The target is a B12-binding domain-containing protein.

Target sequence: MSEKKIRVLIAKPGLDGHDRGAKVVARALRDAGFEVIYTGLRQTPEQIVEAAVSEDVDAVGLSLLSGAHNYLFPRVIELLKEQEADGILVFGGGVIPEDDIPELKKAGVSEVFTPGTPTAETVKFLQDHCGARDDG

Starting minibinder sequence: PSEEEREYIRRRRRYFKKALEMLQRAIDEMDGADEREKKREFKRQKDDIAREFREKFEKHGGDVDYITLEDVEEVREMLSELANDMGIF

Predicted complex (target, then binder):
Amino acid sequence: MSEKKIRVLIAKPGLDGHDRGAKVVARALRDAGFEVIYTGLRQTPEQIVEAAVSEDVDAVGLSLLSGAHNYLFPRVIELLKEQEADGILVFGGGVIPEDDIPELKKAGVSEVFTPGTPTAETVKFLQDHCGARDDG
Amino acid sequence: PSEEEREYIRRRRRYFKKALEMLQRAIDEMDGADEREKKREFKRQKDDIAREFREKFEKHGGDVDYITLEDVEEVREMLSELANDMGIF
């Protein structure tokens, strides 16, 4: 059997106490056959990376609503590199201005989903990008 | 307020303007027949946030010396609550 489940960590860093969207995405991923770890609210970049590495995840999804995305995304990317875990795919969503996305991608973020993006698009993105790994 | 605090407030002001525009576009794109009441409610909530933003951030000609960190937090929480109610990732 070569059907190893794609393992995704979903995290909500920062001070935002609202996680409805993160839970909806996590449910959609579980329904599509992903193994999902949801770390909860108000996680630091250090906590997120520690969990991602210790759980050996394929991807980390960050749900952000504040202007802190320009700090939090690059910080997670930097910490993953320090742990020699920069093969872990980083994606995100939230109220993130489109003008900020190119710099996030330059820093290493694979995709940023904006408000109104259907969860099926997030599912397809991960299927396309994590299913191509050579661990099969 | 310190110059660091003033710069923080200016960054948050710019973000809130863009966030309001993004949420308005997401609301405008709601087109399900069974979503019409939700759309109206989200639009009303967005309009309330826009009014609070104008009152807190554009009063006194937008002079940041009259904008408090409490003002920033209140608008942030209103935006977060609306985005959450909309199910935004």

All structures and effects on binding described here are computed predictions, not laboratory measurements.

The first step is Ala26Gly/Arg76Asn, and its predicted binding strength is lower than for the running best, here the starting design. The binder's Ala26, in helix 1, rests against the target's Pro115, a contact that glycine loses. In helix 3, Arg76 has no steady partner and Asn76 only grazes the target's Ser66. The missing methyl group may matter, as may the weaker helix preference of both new residues. Neither replacement is kept.

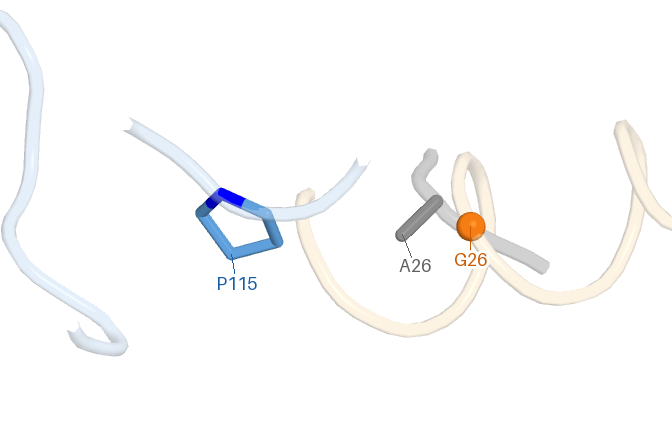
Ala26Gly beside the target's Pro115, with the old side chain in gray, the new one in orange and the target in blue. Dashes in these pictures mark polar contacts in a single prediction; the text follows the consensus of the predictions, so the two can differ.

Next comes Met22Trp/Phe89His, which sends predicted affinity sharply down. Met22 normally lies across the target's Val95, Ile96, Pro97, Thr114 and Pro115. Phe89, at the binder's C-terminus, fills a largely nonpolar target pocket lined by Ile10, Ala22, Val25, Gly61, Ser63 and Phe91 through Gly93. The variant cannot be placed reliably on the target, so there are no new contacts to interpret.

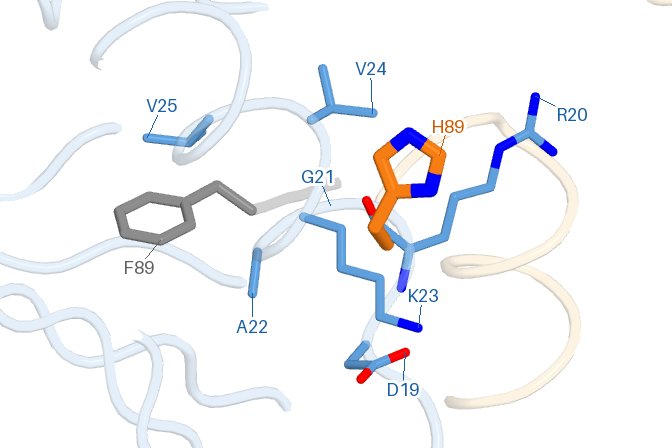
Phe89His laid onto the earlier design's pose, near target residues Asp19 through Val25.

According to the prediction, Ser80Met/Gly87Glu binds better than the running best. Both original residues merely skim the target. Met80 now reaches from helix 3 to the target's His18, Leu65 and Ser66, while Glu87, in the binder's tail, leans on the target's Arg20 and Val24 and forms a salt bridge with that arginine. Either longer side chain could supply the gain by engaging underused surface. Both are carried forward.

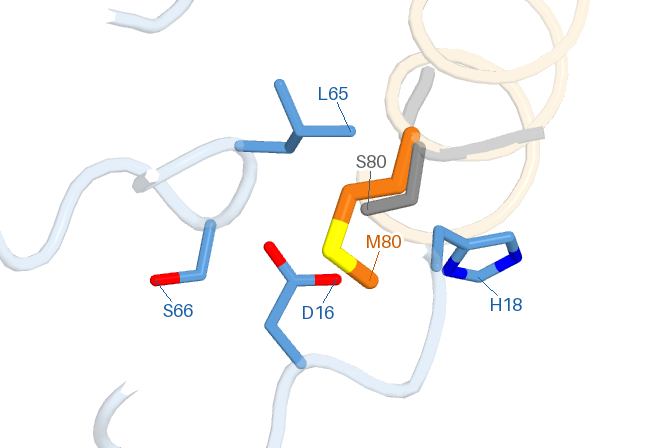
Ser80Met with the target's Asp16, His18, Leu65 and Ser66.

Asp85Asn/Ile88Met is modelled as a compromised binder. Neutral Asn85 turns a salt bridge with the target's Arg20 into a hydrogen bond. Met88 keeps the target's Pro115 and finds Val95, but gives up Leu65 and Gly94. The lost charge pairing or the altered fit could be responsible, and the running best stands.

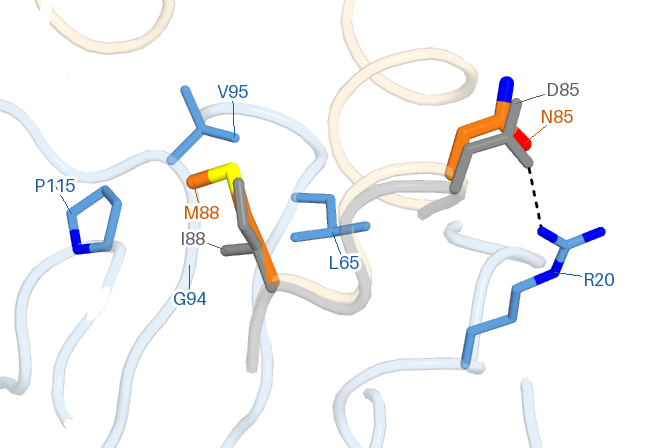
Asp85Asn/Ile88Met with the target's Arg20, Leu65, Gly94, Val95 and Pro115.

Applied to this binder, Glu77Gln/Asn84Trp is predicted to be highly detrimental. Gln77 drops the hydrogen bond that glutamate makes to the target's His18. Further along helix 3, Asn84 hydrogen bonds to the target backbone at Asp19 and Arg20; tryptophan covers the same stretch without those bonds. This suggests that bulk is a poor substitute for polar pairing here, although the two effects cannot be separated.

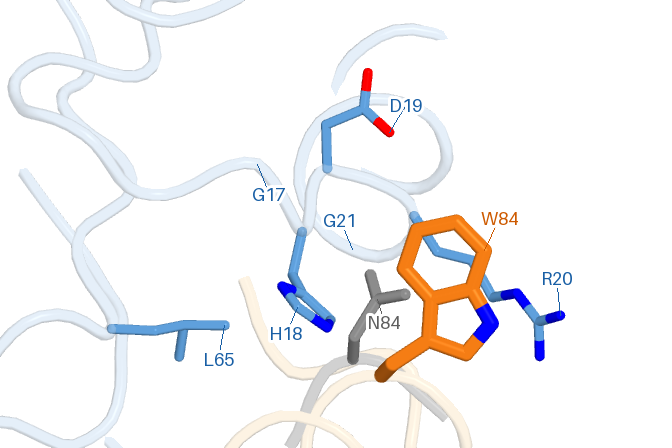
Asn84Trp beside target residues Gly17 through Gly21 and Leu65.

Placed in the running best, Met22Tyr/Phe89Leu shifts predicted binding very unfavorably. Tyr22 trades the target's Val95 for Glu98. Leu89 preserves a hydrogen bond from its backbone to the target's Ser63, but no longer reaches Ile10, Gly61, Phe91 or Gly92 in the pocket. Leucine is hydrophobic, yet probably too small to stand in for the ring.

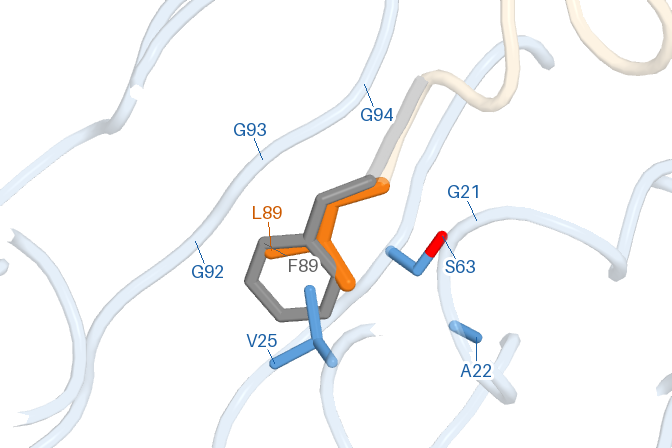
Phe89Leu among target residues including Ala22, Val25, Ser63 and Gly93.

For Ala26Leu/Phe89Trp, computed binding strength is far lower than for the running best. Leu26 meets the target's Pro115 just as alanine does. Trp89 retains much of the target pocket and adds Gly21, but loses Ile10 and Ala22, and the binder's Glu87 leaves the target's Val24. The larger ring may be the wrong shape, though a cost from Leu26 cannot be excluded.

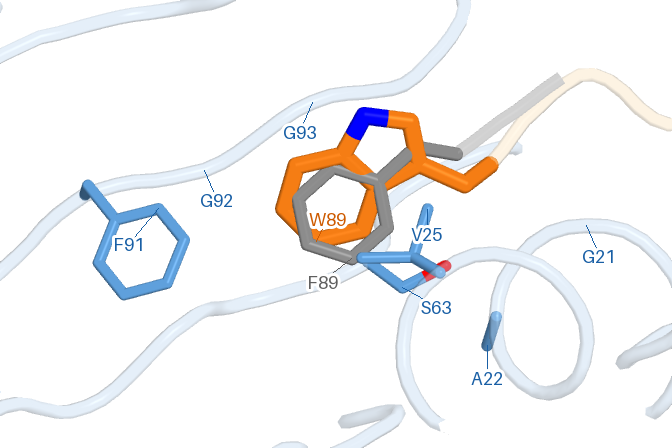
Phe89Trp among target residues including Gly21, Val25, Ser63 and Phe91.

With Tyr15Thr/Phe89Asn, expected affinity falls steeply. In the running best, Tyr15 extends from helix 1 to the target's Gly67, His69, Val95 and Pro97, and hydrogen bonds to the Val95 backbone. Exchanging both aromatic rings for small polar groups plausibly removes anchors at separate sites, and no trustworthy bound arrangement emerges.

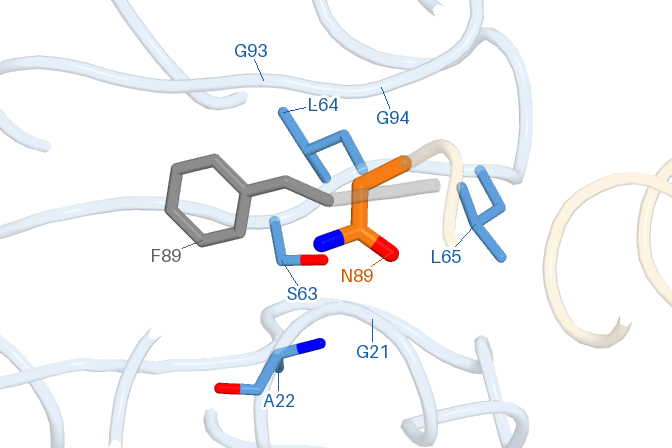
Phe89Asn laid onto the earlier design's pose, near the target's Ala22, Ser63, Leu65 and Gly93.

The prediction has Met80Glu/Phe89Ile binding much worse than the running best. Glu80 gains hydrogen bonds to the target's His18 and the backbone of Gly17, but brings a negative charge close to the target's Asp16. Ile89 keeps its backbone hydrogen bond, while its side chain meets only the target's Gly21 and Val25. Charge repulsion and a mostly vacant pocket are both likely costs.

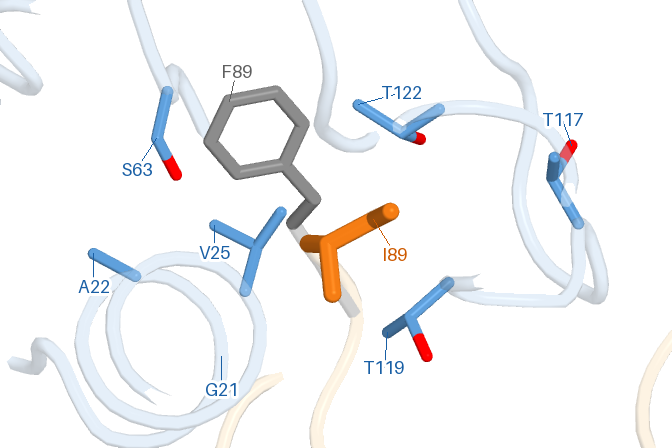
Phe89Ile with target residues including Gly21, Ala22, Val25 and Ser63.

Arg12Leu/Ala19Ile behaves in the model as a severely weakened binder. Leucine cannot reproduce the hydrogen bond from Arg12 to the target's Gly67 backbone. Ile19, also in helix 1, presses against the target's Val95 and Pro97, where alanine hardly reaches. However, the binder's Met22 loses Val95 and its Ile88 loses the target's Leu65, so the added bulk may disturb neighboring contacts.

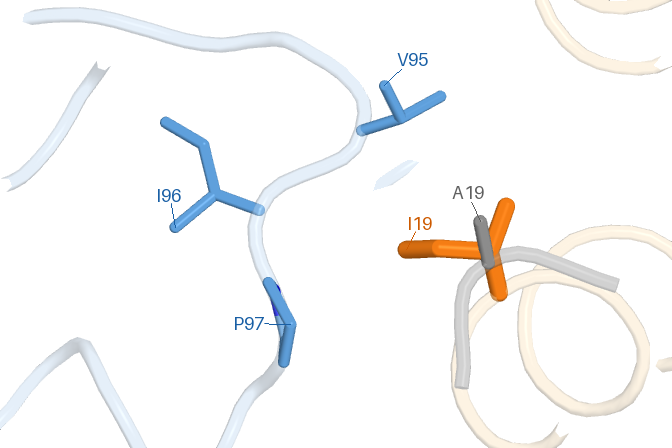
Ala19Ile with the target's Val95, Ile96 and Pro97.

Tyr15Gln/Phe89Thr is predicted to do serious harm to binding. The model finds no convincing placement for this variant. Glutamine and threonine can both form hydrogen bonds, but presumably lack the broad surfaces that Tyr15 offers the target's loops and Phe89 offers its pocket.

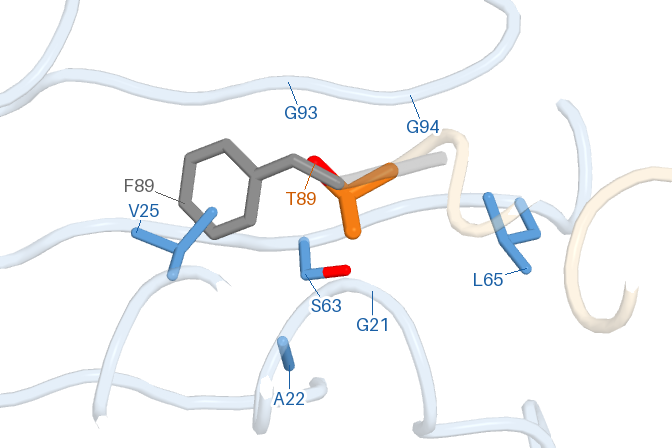
Phe89Thr laid onto the earlier design's pose, near the target's Ala22, Val25, Ser63 and Gly93.

Introducing Met22Gln/His60Tyr shifts predicted binding favorably. Gln22 gives up much of methionine's nonpolar contact, but stays against the target's Pro115 and hydrogen bonds to its Glu98 and Ile96 backbone. The binder's Leu23 also settles onto Pro115. Position 60, in a binder loop, has no steady target contact before or after, so glutamine is the likelier contributor, although it is not tested alone. Both replacements join the running best.

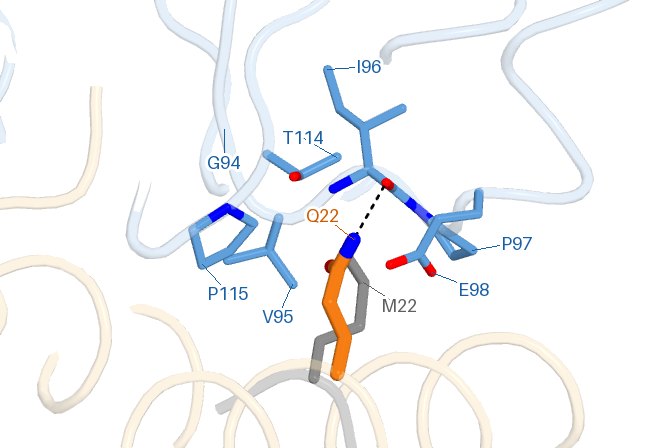
Met22Gln with target residues including Ile96, Pro97, Glu98 and Pro115.

In the following step, Glu81Trp/Ile88Tyr, modelled binding is far weaker than for the running best. Glu81 only brushes the target's His18, whereas Ile88 nestles among the target's Leu65, Gly94 and Pro115. Tyrosine may be too large for that space, but the variant's placement is too uncertain to show what happens.

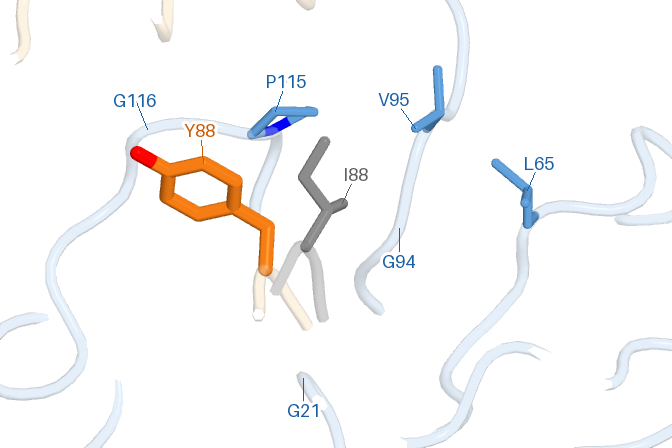
Ile88Tyr with target residues including Leu65, Gly94, Val95 and Pro115.

Tyr15Ile/Glu87Gly takes predicted affinity a long way down. Ile15 makes only glancing contact with the target's Gly67, His69 and Pro97, and has no hydroxyl to offer the Val95 backbone. Gly87 surrenders the salt bridge to the target's Arg20 and the contact with Val24. Each replacement removes both polar and nonpolar interactions, so either could explain the decline.

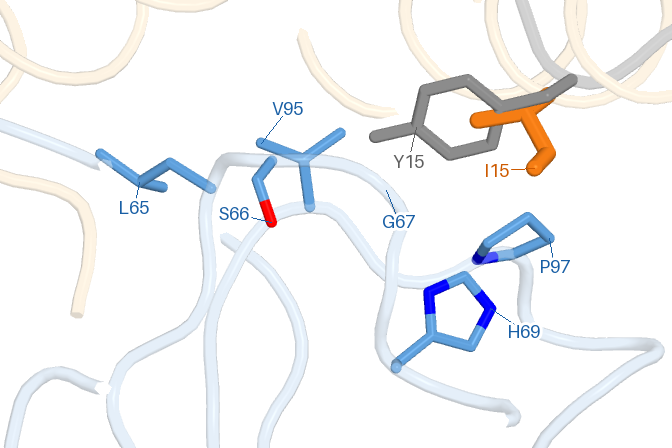
Tyr15Ile with target residues including Gly67, His69, Val95 and Pro97.

According to the prediction, Arg12Lys/Leu23Met binds worse than the running best. Lys12 hydrogen bonds to the target's Ser66 backbone, which arginine only skirts in the current model. Met23, however, loses leucine's contact with the target's Pro115, and the salt bridge from the binder's Lys18 to the target's Asp99 disappears. Such losses may outweigh the new bond.

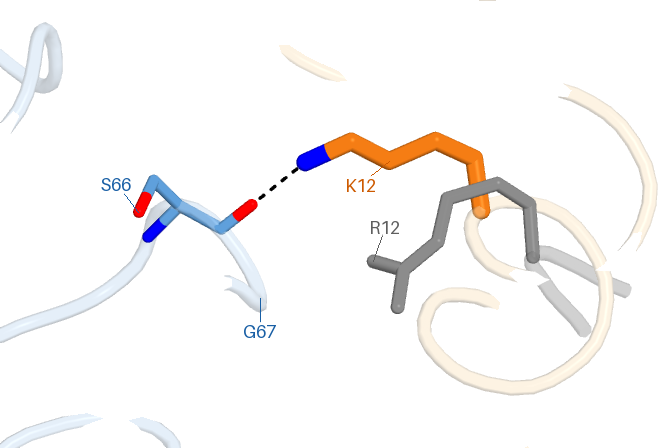
Arg12Lys beside the target's Ser66 and Gly67.

Arg76Gln/Ile88Val is modelled as an improved binder. Gln76 sits against the target's Ser66, which arginine scarcely reaches. Val88 holds the same target residues as isoleucine, Leu65, Gly94 and Pro115, with a smaller branched side chain. The binder's Arg12 also gains a hydrogen bond to the Ser66 backbone. A closer fit along this target loop may help, though the contacts do not reveal what valine adds. Both replacements are kept.

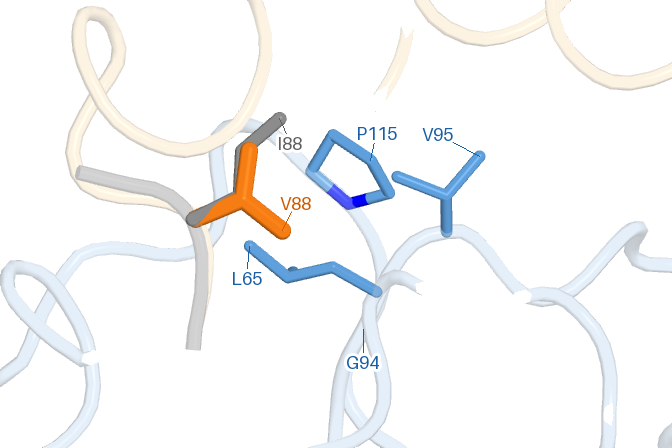
Ile88Val with the target's Leu65, Gly94, Val95 and Pro115.

Applied to this updated binder, Glu77Leu/Phe89Met is predicted to be very damaging. Leu77 cannot hydrogen bond to the target's His18. Met89 reaches the target's Val25 and Phe91 through Gly93, but misses Ile10, Ala22 and Gly61. Its backbone gains a hydrogen bond to His18, yet a flexible chain seems to fill the pocket less well than phenylalanine.

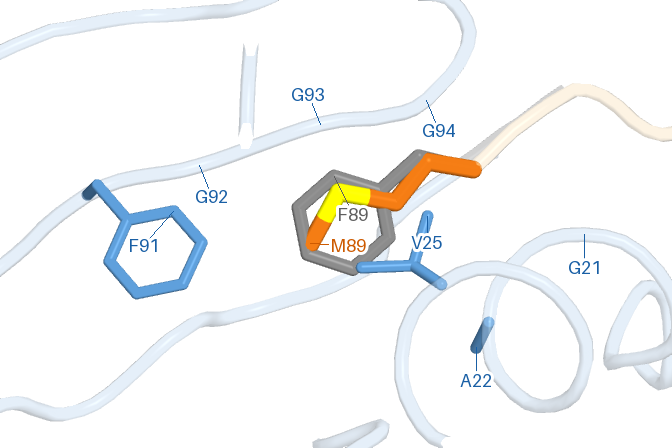
Phe89Met among target residues including Val25, Phe91, Gly92 and Gly93.

Arg12His/Gln22Phe, placed in the running best, produces a large unfavorable shift in predicted binding. His12 loses arginine's hydrogen bonds to the target backbone at Ser66 and Gly67. Phe22 lies against the target's Ile96, Glu98, Thr114 and Pro115, but cannot make glutamine's hydrogen bonds. Losing these polar links is a plausible cause, and the pair is set aside.

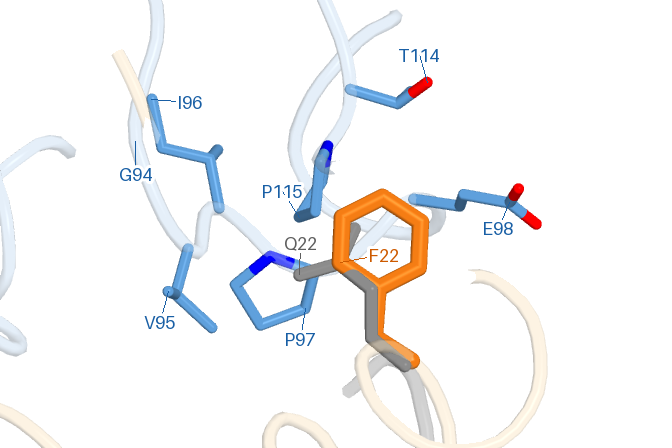
Gln22Phe with target residues including Ile96, Glu98, Thr114 and Pro115.

The best design overall carries Met22Gln/His60Tyr/Arg76Gln/Ser80Met/Gly87Glu/Ile88Val and is predicted to bind far better than the starting design.

Final sequence: PSEEEREYIRRRRRYFKKALEQLQRAIDEMDGADEREKKREFKRQKDDIAREFREKFEKYGGDVDYITLEDVEEVQEMLMELANDMEVF

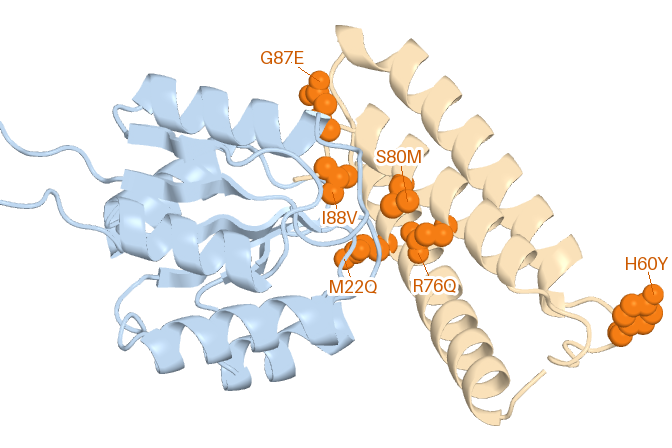
The whole final complex, with the target in pale blue, the binder in pale orange and the side chains that differ from the start as orange spheres.

The predictions favor phenylalanine at binder position 89, filling the target pocket around Ile10, Val25 and Phe91. Every variant that changes it fares far worse, whether the newcomer is polar, aliphatic or a larger aromatic, although each also carries a second replacement. Beside it, they favor a compact branched residue such as valine at 88 and a glutamate at 87 to pair with the target's Arg20.

Along binder helix 3, the preferred set is Gln76 and Met80 against the target's Ser66, with Glu77 and Asn84 hydrogen bonding around the target's His18 and Arg20. Along helix 1, it is Arg12, Tyr15 and Gln22, all offering hydrogen bonds to the backbone of target loops. The binder's Leu23 and Ala26 cover the target's Pro115, while its positive Lys18 and Arg25 meet the target's Asp99 and Glu98.

The predictions argue against extra bulk at binder positions 19, 84 and 88, aromatic rings at 22, a smaller residue at 15, a negative charge near the target's Asp16, and trading hydrogen bonds for nonpolar contact alone. Because the replacements all come in pairs, these preferences for individual positions remain inferences.